# Nanobody swaps at the interface with Trs31

The target was the fungal transport protein particle subunit Trs31.

Target sequence: MMREKVIKREIRVLNVLLFINTVVWKYLFGKPADSLEKSTENKDEYMLTDNDPLVSRFISVPKDMASFSPCSFVAGVVEAIMDSCQCPARVTAHTVPVDGRPHRTVILMKIEKSVLDREERLGAS

Starting nanobody, numbered sequentially along the chain: QVQLVESGGGLVQPGRSLRLSCAASGYLSDFRFLAWYRQAPGKQRELVASIYSVGKKEYADSVKGRFTISRDNGKNTVYLQMNSLKPEDTAVYYCNVDGTEYWGQGTQVTVSS

The predicted pose of the binder on its target:
């Protein structure tokens, strides 16, 4: 059916984020991320949380790169994947320690307007 | 660069309430999260409460149910309502935008009989 093929060719943002949260996270960090949340106030915003990311899986970086930032690296990976899936977004990552979780990482994503407009068309048809 | 000014601290008896304010000198329209931290003497700075741009609020277990973070978008101000204060809440309280190096002077909260 034409509409079903169009839906399969139009990548949905939530499906990309679920793929990141589970498949990508397991591949890179050994476990799924701890949560994925959609903004209740801004239709273009999402948040992914990992309470203890296994950043040691990126230790192939040479020691002389003293300015390497694990948070910036993770944000870049997520951003590249979203861009590759036709869901370009501004992605930032922050270490937000709480209650004995010193490496707790929050990934904040704001999809581009073109992506939001596409999502609204697909959801509204 | 956003400059942050904390206020509202003071000396109070256990069980009382205080409301902290954090005024930002710049616009907060593009923030990703706003947070309150505290640092007691001899301890590391710890997160107390946060509010994310997605609307989620989070609290340290030690203050959950007693403290409330909020934001007044019209005034570029972040608040921390602190109820049922305990001596263990004694600390300098700081606000922060997006986990950056933008730290204010802090405001002292002392809970003592």
């Amino acid at each position: 059916m034409m509409r079903e093929k169009v839906i399969k060719r139009e990548i949905r943002v939530l499906n990309v984020l679920l793929f990141i949260n589970t498949v990508v996270w397991k591949y890179l960090f050994g476990k799924p991320a701890d949560s994925l949340e959609k903004s209740t106030e801004n239709k273009d915003e999402y948040m992914l949380t990992d309470n203890d990311p296994l950043v040691s899986r990126f230790i192939s970086v040479p020691k002389d790169m003293a300015s390497f930032s694990p948070c910036s690296f993770v944000a870049g990976v997520v951003e590249a994947i979203m861009d590759s899936c036709q869901c370009p977004a501004r992605v930032t990552a922050h270490t937000v320690p709480v209650d004995g979780r010193p490496h707790r990482t929050v990934i904040l994503m704001k999809i581009e307007k073109s992506v939001l407009d596409r999502e609204e068309r697909l959801g509204a048809s | 660069q956003v400059q942050l000014v904390e206020s509202g601290g003071g000396l109070v008896q256990p069980g009382r309430s205080l409301r902290l304010s954090c005024a930002a000198s710049g616009y907060l329209s593009d923030f990703r999260f706003l947070a309150w931290y505290r640092q007691a003497p001899g301890k590391q700075r710890e997160l107390v409460a946060s509010i994310y741009s997605v609307g989620k609020k989070e609290y340290a277990d030690s203050v959950k149910g007693r403290f409330t973070i909020s934001r007044d978008n019209g005034k570029n101000t972040v608040y921390l309502q602190m109820n049922s204060l305990k001596p263990e809440d004694t600390a300098v309280y700081y606000c922060n935008v997006d986990g950056t190096e933008y730290w204010g002077q802090g405001t002292q909260v002392t809970v003592s009989s």

All structures and binding effects described here were evaluated in silico rather than measured.

## CDR2 and the target surface around Glu45 and Met47

The first candidate put Y52R into the nanobody's CDR2, and predicted binding moved sharply downward. In the starting design, Tyr52 lay against target Met47 and Val106 and hydrogen-bonded to target Arg104. The variant had no reliable pose, so the reason is an inference: arginine removed a ring suited to those nonpolar neighbours and brought a positive charge toward Arg104. The starting sequence remained the working design.

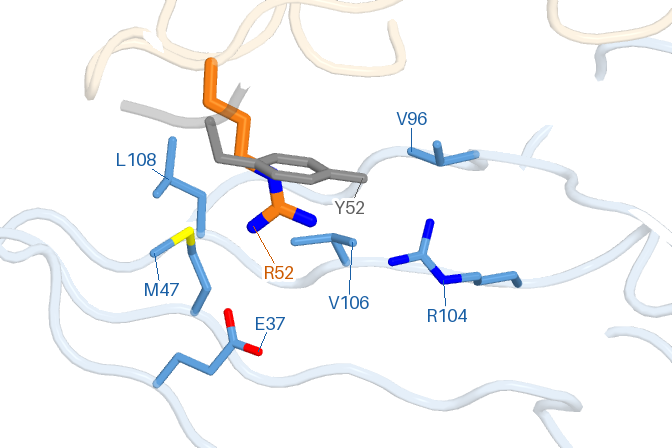
Y52R, with the old side chain in gray, the new one in orange, and target residues including Met47, Arg104 and Val106 in blue. Here and below, any dashes link polar atoms that lie close in one sampled model; the text follows the consensus of the predictions, so the two can differ.

Next came S53R, whose predicted effect was much weaker binding. Ser53 had hydrogen-bonded to target Glu45 and, through a backbone contact, to target Asn42. An arginine beside a glutamate looks attractive on paper, but this complex could not be modelled with confidence. The long side chain probably lacked room.

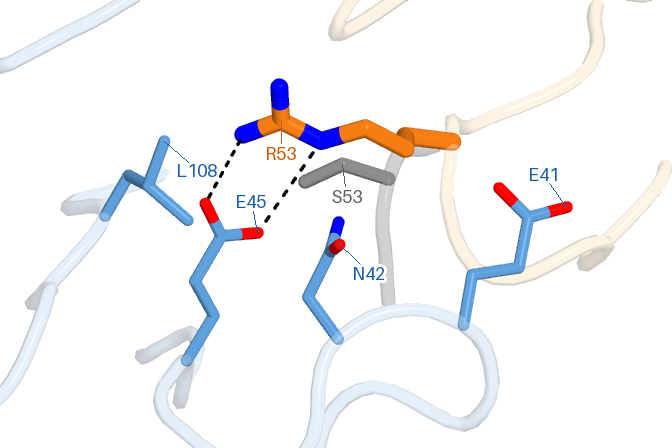
S53R beside target Glu41, Asn42, Glu45 and Leu108.

Under R32H, Y52W, V54P and D98N together, predicted affinity went far down. Binder Arg32 had hydrogen-bonded to target Thr92 and the Leu108 backbone, and binder Asp98 had a backbone hydrogen bond with target His94. Val54 had made backbone hydrogen bonds with target Ser39 and Thr40. Proline lacks a backbone NH and could have disturbed that arrangement, while tryptophan needed more space than Tyr52. With no trustworthy pose, the blame could not be assigned to one swap.

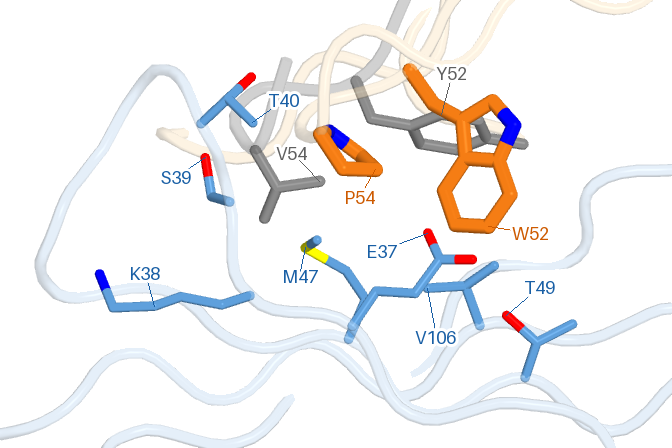
V54P and Y52W among target residues including Ser39, Thr40, Met47 and Val106.

With S53A, computed binding moved strongly upward. Ala53 kept the backbone hydrogen bond with target Asn42 and rested against target Glu45, where serine had made a hydrogen bond. Meanwhile binder Arg32 gained a salt bridge to Glu45 and gave up its hydrogen bond to target Thr92. Removing the hydroxyl may have freed the glutamate for a charged partner, which shows why a lost hydrogen bond need not be a net cost. S53A entered the working design.

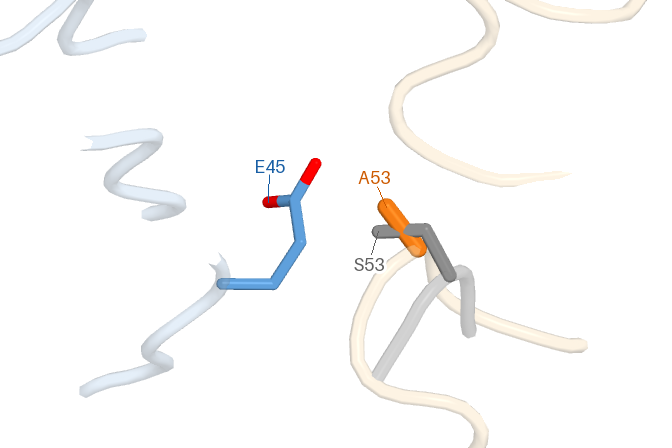
S53A next to target Glu45.

On that background, the expected effect of K57I was weaker binding. Neither lysine nor isoleucine at this CDR2 position made a steady contact with the target, so the contacts did not explain the loss. The candidate was set aside.

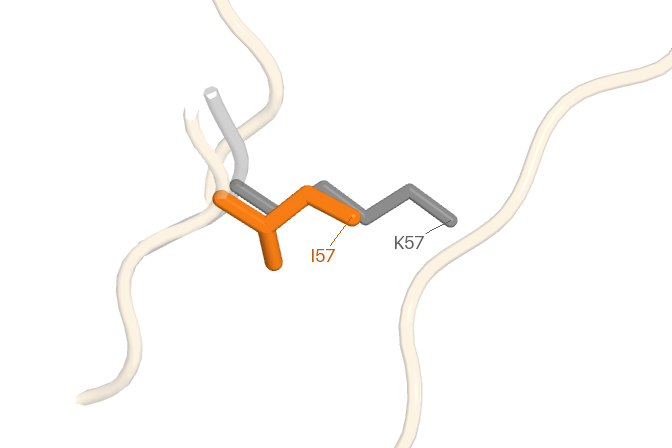
K57I, with no target residue close enough to be drawn.

## The CDR loops along the target's strands

Under D30K, Y52F, A53V and G55P, modelled affinity fell steeply. Binder Asp30 had only grazed target Arg90, and Gly55 had no lasting contact. Phenylalanine removed the Tyr52 hydroxyl, the likely hydrogen-bonding partner of target Arg104, while valine added bulk beside target Glu45. Proline could also have strained the loop, since glycine allows backbone shapes that proline cannot adopt. No dependable pose emerged to separate these possibilities.

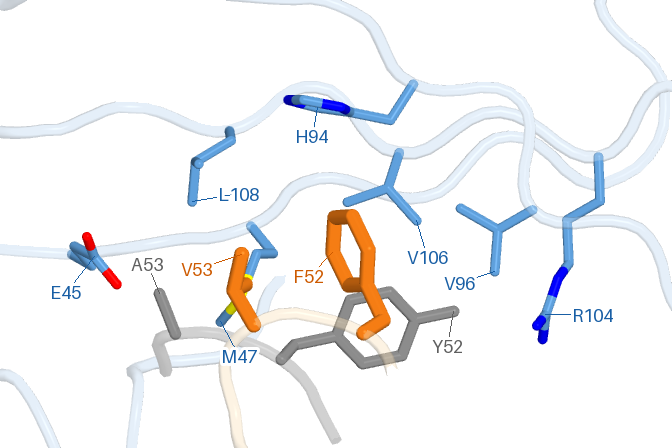
Y52F and A53V with target residues including Glu45, Met47, Arg104 and Val106.

Another candidate combined R32K, F33N, Y52K and Y59L, and the predicted direction was far downward. Binder Phe33 had leaned on target His94 and Val96, and Tyr52 on target Met47, Val106 and Leu108, whereas Tyr59 only brushed the target. Trading the rings at 33 and 52 for polar side chains plausibly cost nonpolar contact, and the Arg32 salt bridge was at risk too. The variant could not be placed confidently, and none of its swaps was kept.

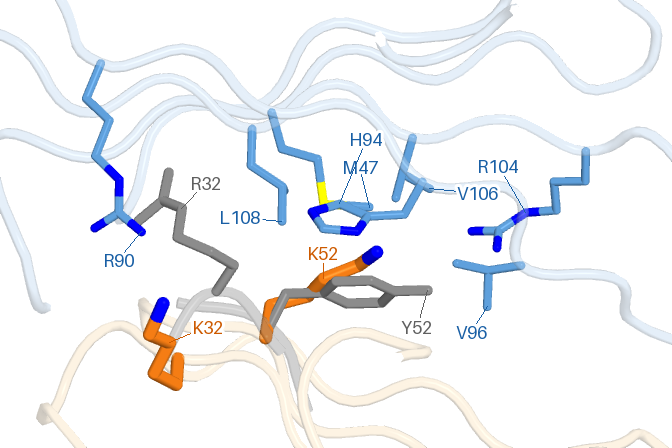
R32K and Y52K laid onto the earlier design's pose, near target Met47, Arg90, Arg104 and Leu108.

The predicted effect of F33L, K56R, K57I and G99T together was stronger binding. Arg56 kept the lysine's salt bridge to target Glu37 and also reached target Met47, although it still sat near the like charge of target Arg104. In CDR3, Thr99 touched and hydrogen-bonded to target His94, where glycine had made no steady contact. Leu33 held on to His94 but lost Val96, and Ile57 still had no steady partner. Elsewhere, binder Arg32 regained its hydrogen bond to target Thr92, and Tyr52 lost contact with target Leu108.

The new contacts at 56 and 99 were plausible sources of the gain, but neither swap was tried alone. All four joined S53A in the working design, including K57I, which had been unfavourable by itself.

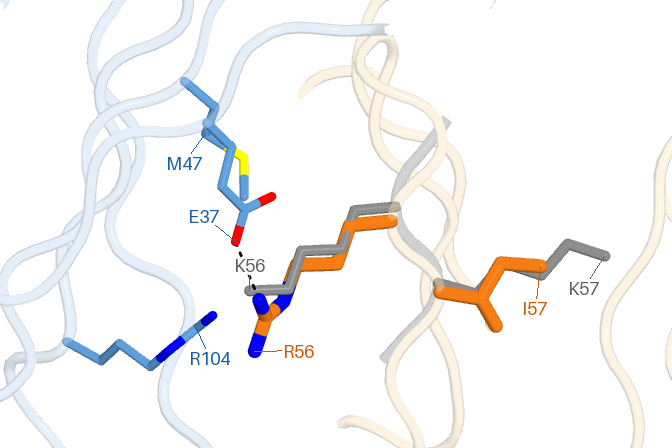
K56R and K57I with target Glu37, Met47 and Arg104.

## The CDR2 turn at positions 53 and 54

Under A53L, computed affinity dropped a long way. Ala53 had fitted against target Glu45 while holding the backbone hydrogen bond with target Asn42, and the leucine variant gave no convincing pose. Taken with S53R, this suggested a size limit, since a charged and a nonpolar large side chain both fared badly where serine and alanine fitted.

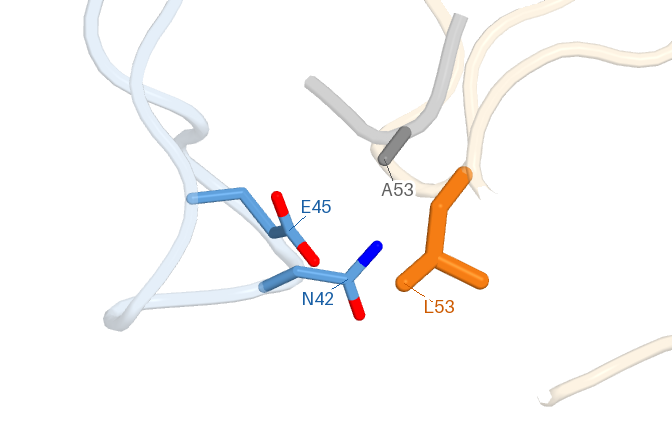
A53L laid onto the earlier design's pose, beside target Asn42 and Glu45.

For V54S, predicted binding headed steeply downward. Val54 had nestled among target Ser39, Glu45, Tyr46 and Met47. Serine could in principle keep the backbone hydrogen bond with Ser39, but it is smaller and polar, so it probably filled that hollow poorly. The variant's placement was too uncertain to confirm this, and valine stayed.

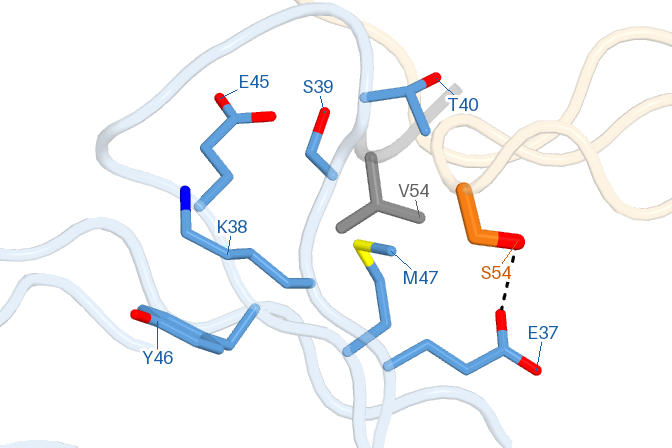
V54S among target residues including Ser39, Glu45, Tyr46 and Met47.

## CDR1 near target Leu108, with the CDR2 and CDR3 contacts

The expected effect of R32K, L33I, E58Y and T99V was much weaker binding. Binder Glu58 had formed a salt bridge with target Arg104, which neutral tyrosine could not reproduce. Valine resembles Thr99 in shape but has no hydroxyl to offer target His94. The CDR1 swaps also altered the residues lying against target Leu108 and His94. No reliable complex was obtained, and the share of each swap remained unknown.

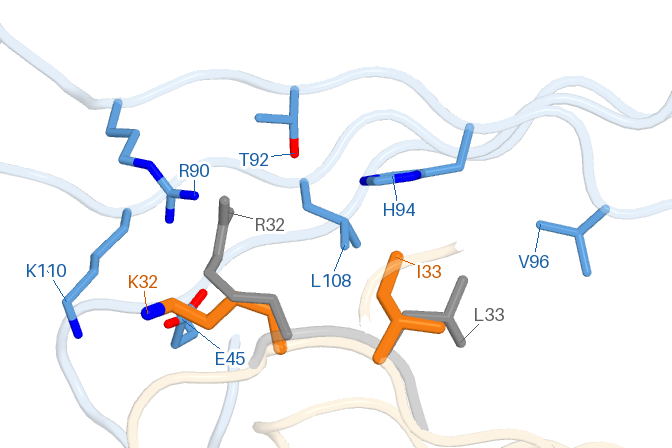
R32K and L33I laid onto the earlier design's pose, near target Glu45, Thr92, His94 and Leu108.

Under R32K alone, predicted affinity went down. Arg32 had combined a salt bridge to target Glu45, hydrogen bonds to target Thr92 and the Leu108 backbone, and close contact with Leu108 and Met109. Lys32 lay against target Leu108 and Lys110 but made none of those polar bonds, and it remained near the positive target Arg90. Charge alone was apparently insufficient. Arginine's broad guanidinium group can address several partners at once, which lysine's compact amine does less well.

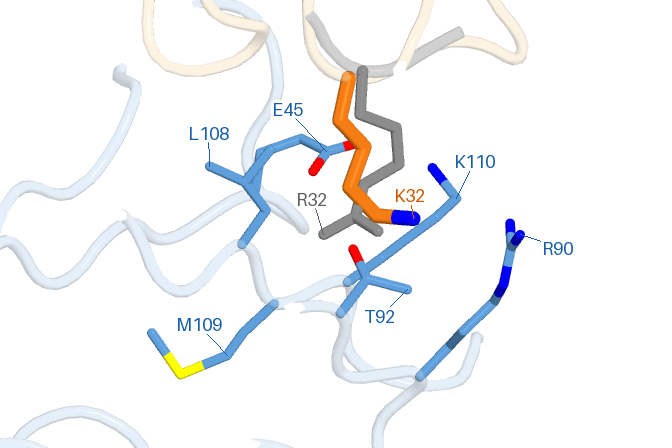
R32K with target Glu45, Arg90, Thr92, Leu108, Met109 and Lys110.

With Y52L, R56H, D98E and T99D, modelled binding turned sharply downward. Leucine lacked the ring and hydroxyl that Tyr52 had presented to target Met47, Val106 and Arg104. Histidine, shorter and mostly neutral, was unlikely to keep the Arg56 salt bridge to target Glu37. Both CDR3 swaps changed residues that had hydrogen-bonded with target His94. Without a credible pose, any of these could have mattered.

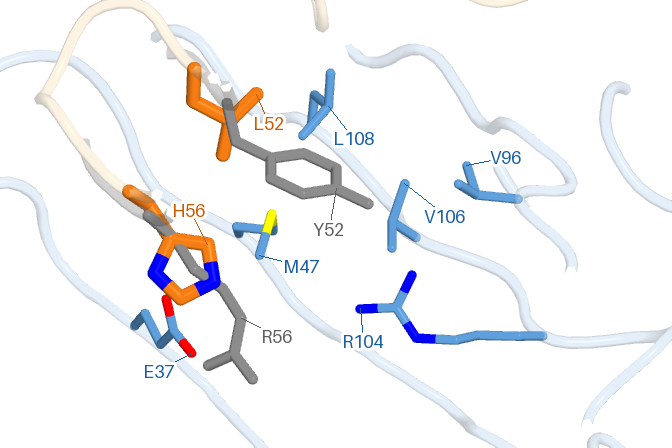
R56H and Y52L laid onto the earlier design's pose, near target Glu37, Met47, Arg104 and Val106.

The computed effect of R32M, Y52P, R56G and T99Y was far weaker binding. This set removed the binder arginines that had paired with target Glu45 and Glu37, replaced the Tyr52 ring with a backbone-restricting proline, and put a bulky ring where Thr99 had met target His94. The binding mode was unresolved, so no single cause could be picked out.

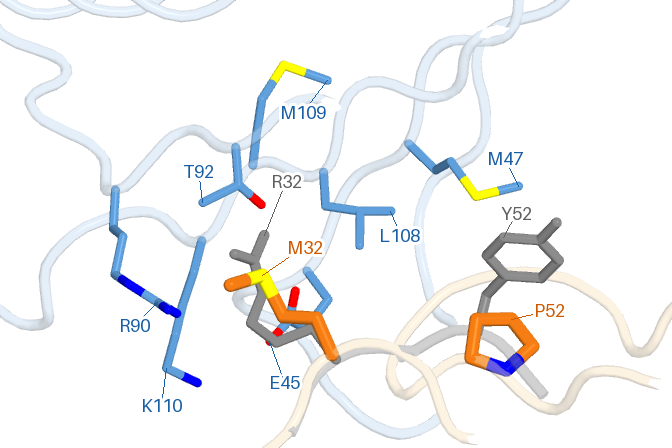
R32M and Y52P laid onto the earlier design's pose, near target Glu45, Met47, Thr92 and Leu108.

Under R56G by itself, expected affinity fell heavily. Glycine left no side chain to pair with target Glu37 or cover target Met47, and any relief from repulsion by target Arg104 apparently did not compensate. Added loop flexibility may have contributed, though there was no firm pose to inspect. The working design kept Arg56.

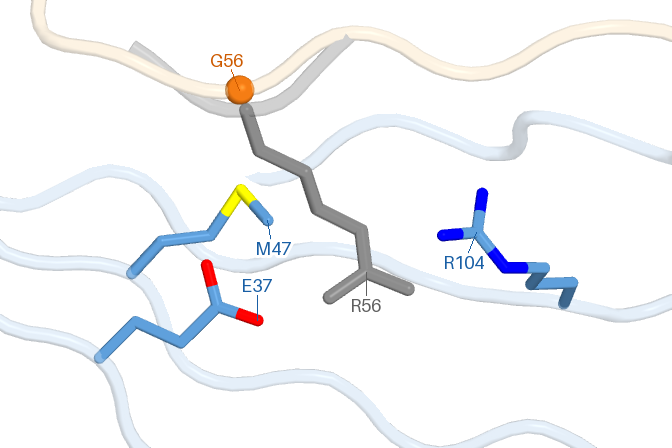
R56G laid onto the earlier design's pose, with target Glu37, Met47 and Arg104.

For R32L, the predicted direction was steeply downward. Leu32 made contact with target Arg90, Leu108, Met109 and Lys110 and removed the like-charge pairing with Arg90. That target residue gained a salt bridge with binder Asp98 and a backbone hydrogen bond with binder Asp30, while Tyr52 touched target Leu108 again. However, arginine's bonds to target Glu45, Thr92 and the Leu108 backbone were gone, as was a backbone hydrogen bond between binder Asp61 and target Asp99. The lost polar network seemed to be worth more than the new contacts, and the swap was dropped.

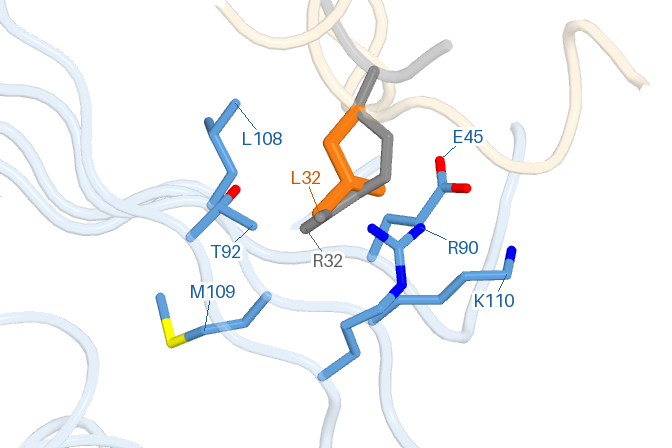
R32L with target Glu45, Arg90, Thr92, Leu108, Met109 and Lys110.

## The whole interface

The best design overall carried F33L, S53A, K56R, K57I and G99T. Its predicted binding was far better than that of the starting nanobody, and its interface was modelled with moderate confidence.

Final sequence: QVQLVESGGGLVQPGRSLRLSCAASGYLSDFRLLAWYRQAPGKQRELVASIYAVGRIEYADSVKGRFTISRDNGKNTVYLQMNSLKPEDTAVYYCNVDTTEYWGQGTQVTVSS

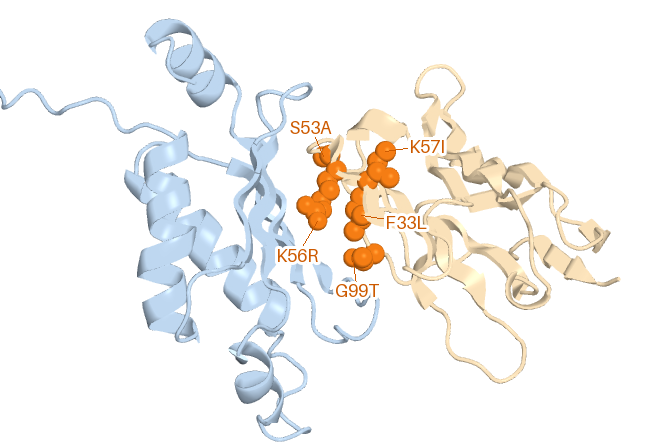
The whole final complex, with the target in pale blue, the binder in pale orange and the side chains that differ from the start as orange spheres.

For this surface of Trs31, the predictions favoured arginine at binder position 32, linking target Glu45, Thr92 and the Leu108 backbone. In CDR2 they favoured tyrosine at 52 against target Met47, Val106 and Arg104, a small alanine at 53, a nonpolar valine at 54, and a long positive side chain at 56 for target Glu37. Glutamate at 58 opposite target Arg104, along with leucine at 33 and threonine at 99 against target His94, also belonged to the best design, although those positions were only ever changed in combinations. Ile57 had no demonstrated merit of its own.

The predictions argued against large side chains at 53, arginine at 52, serine at 54 and glycine at 56. They also argued against replacing Arg32 with a residue that offered only its charge, as lysine did, or only nonpolar contact, as leucine did.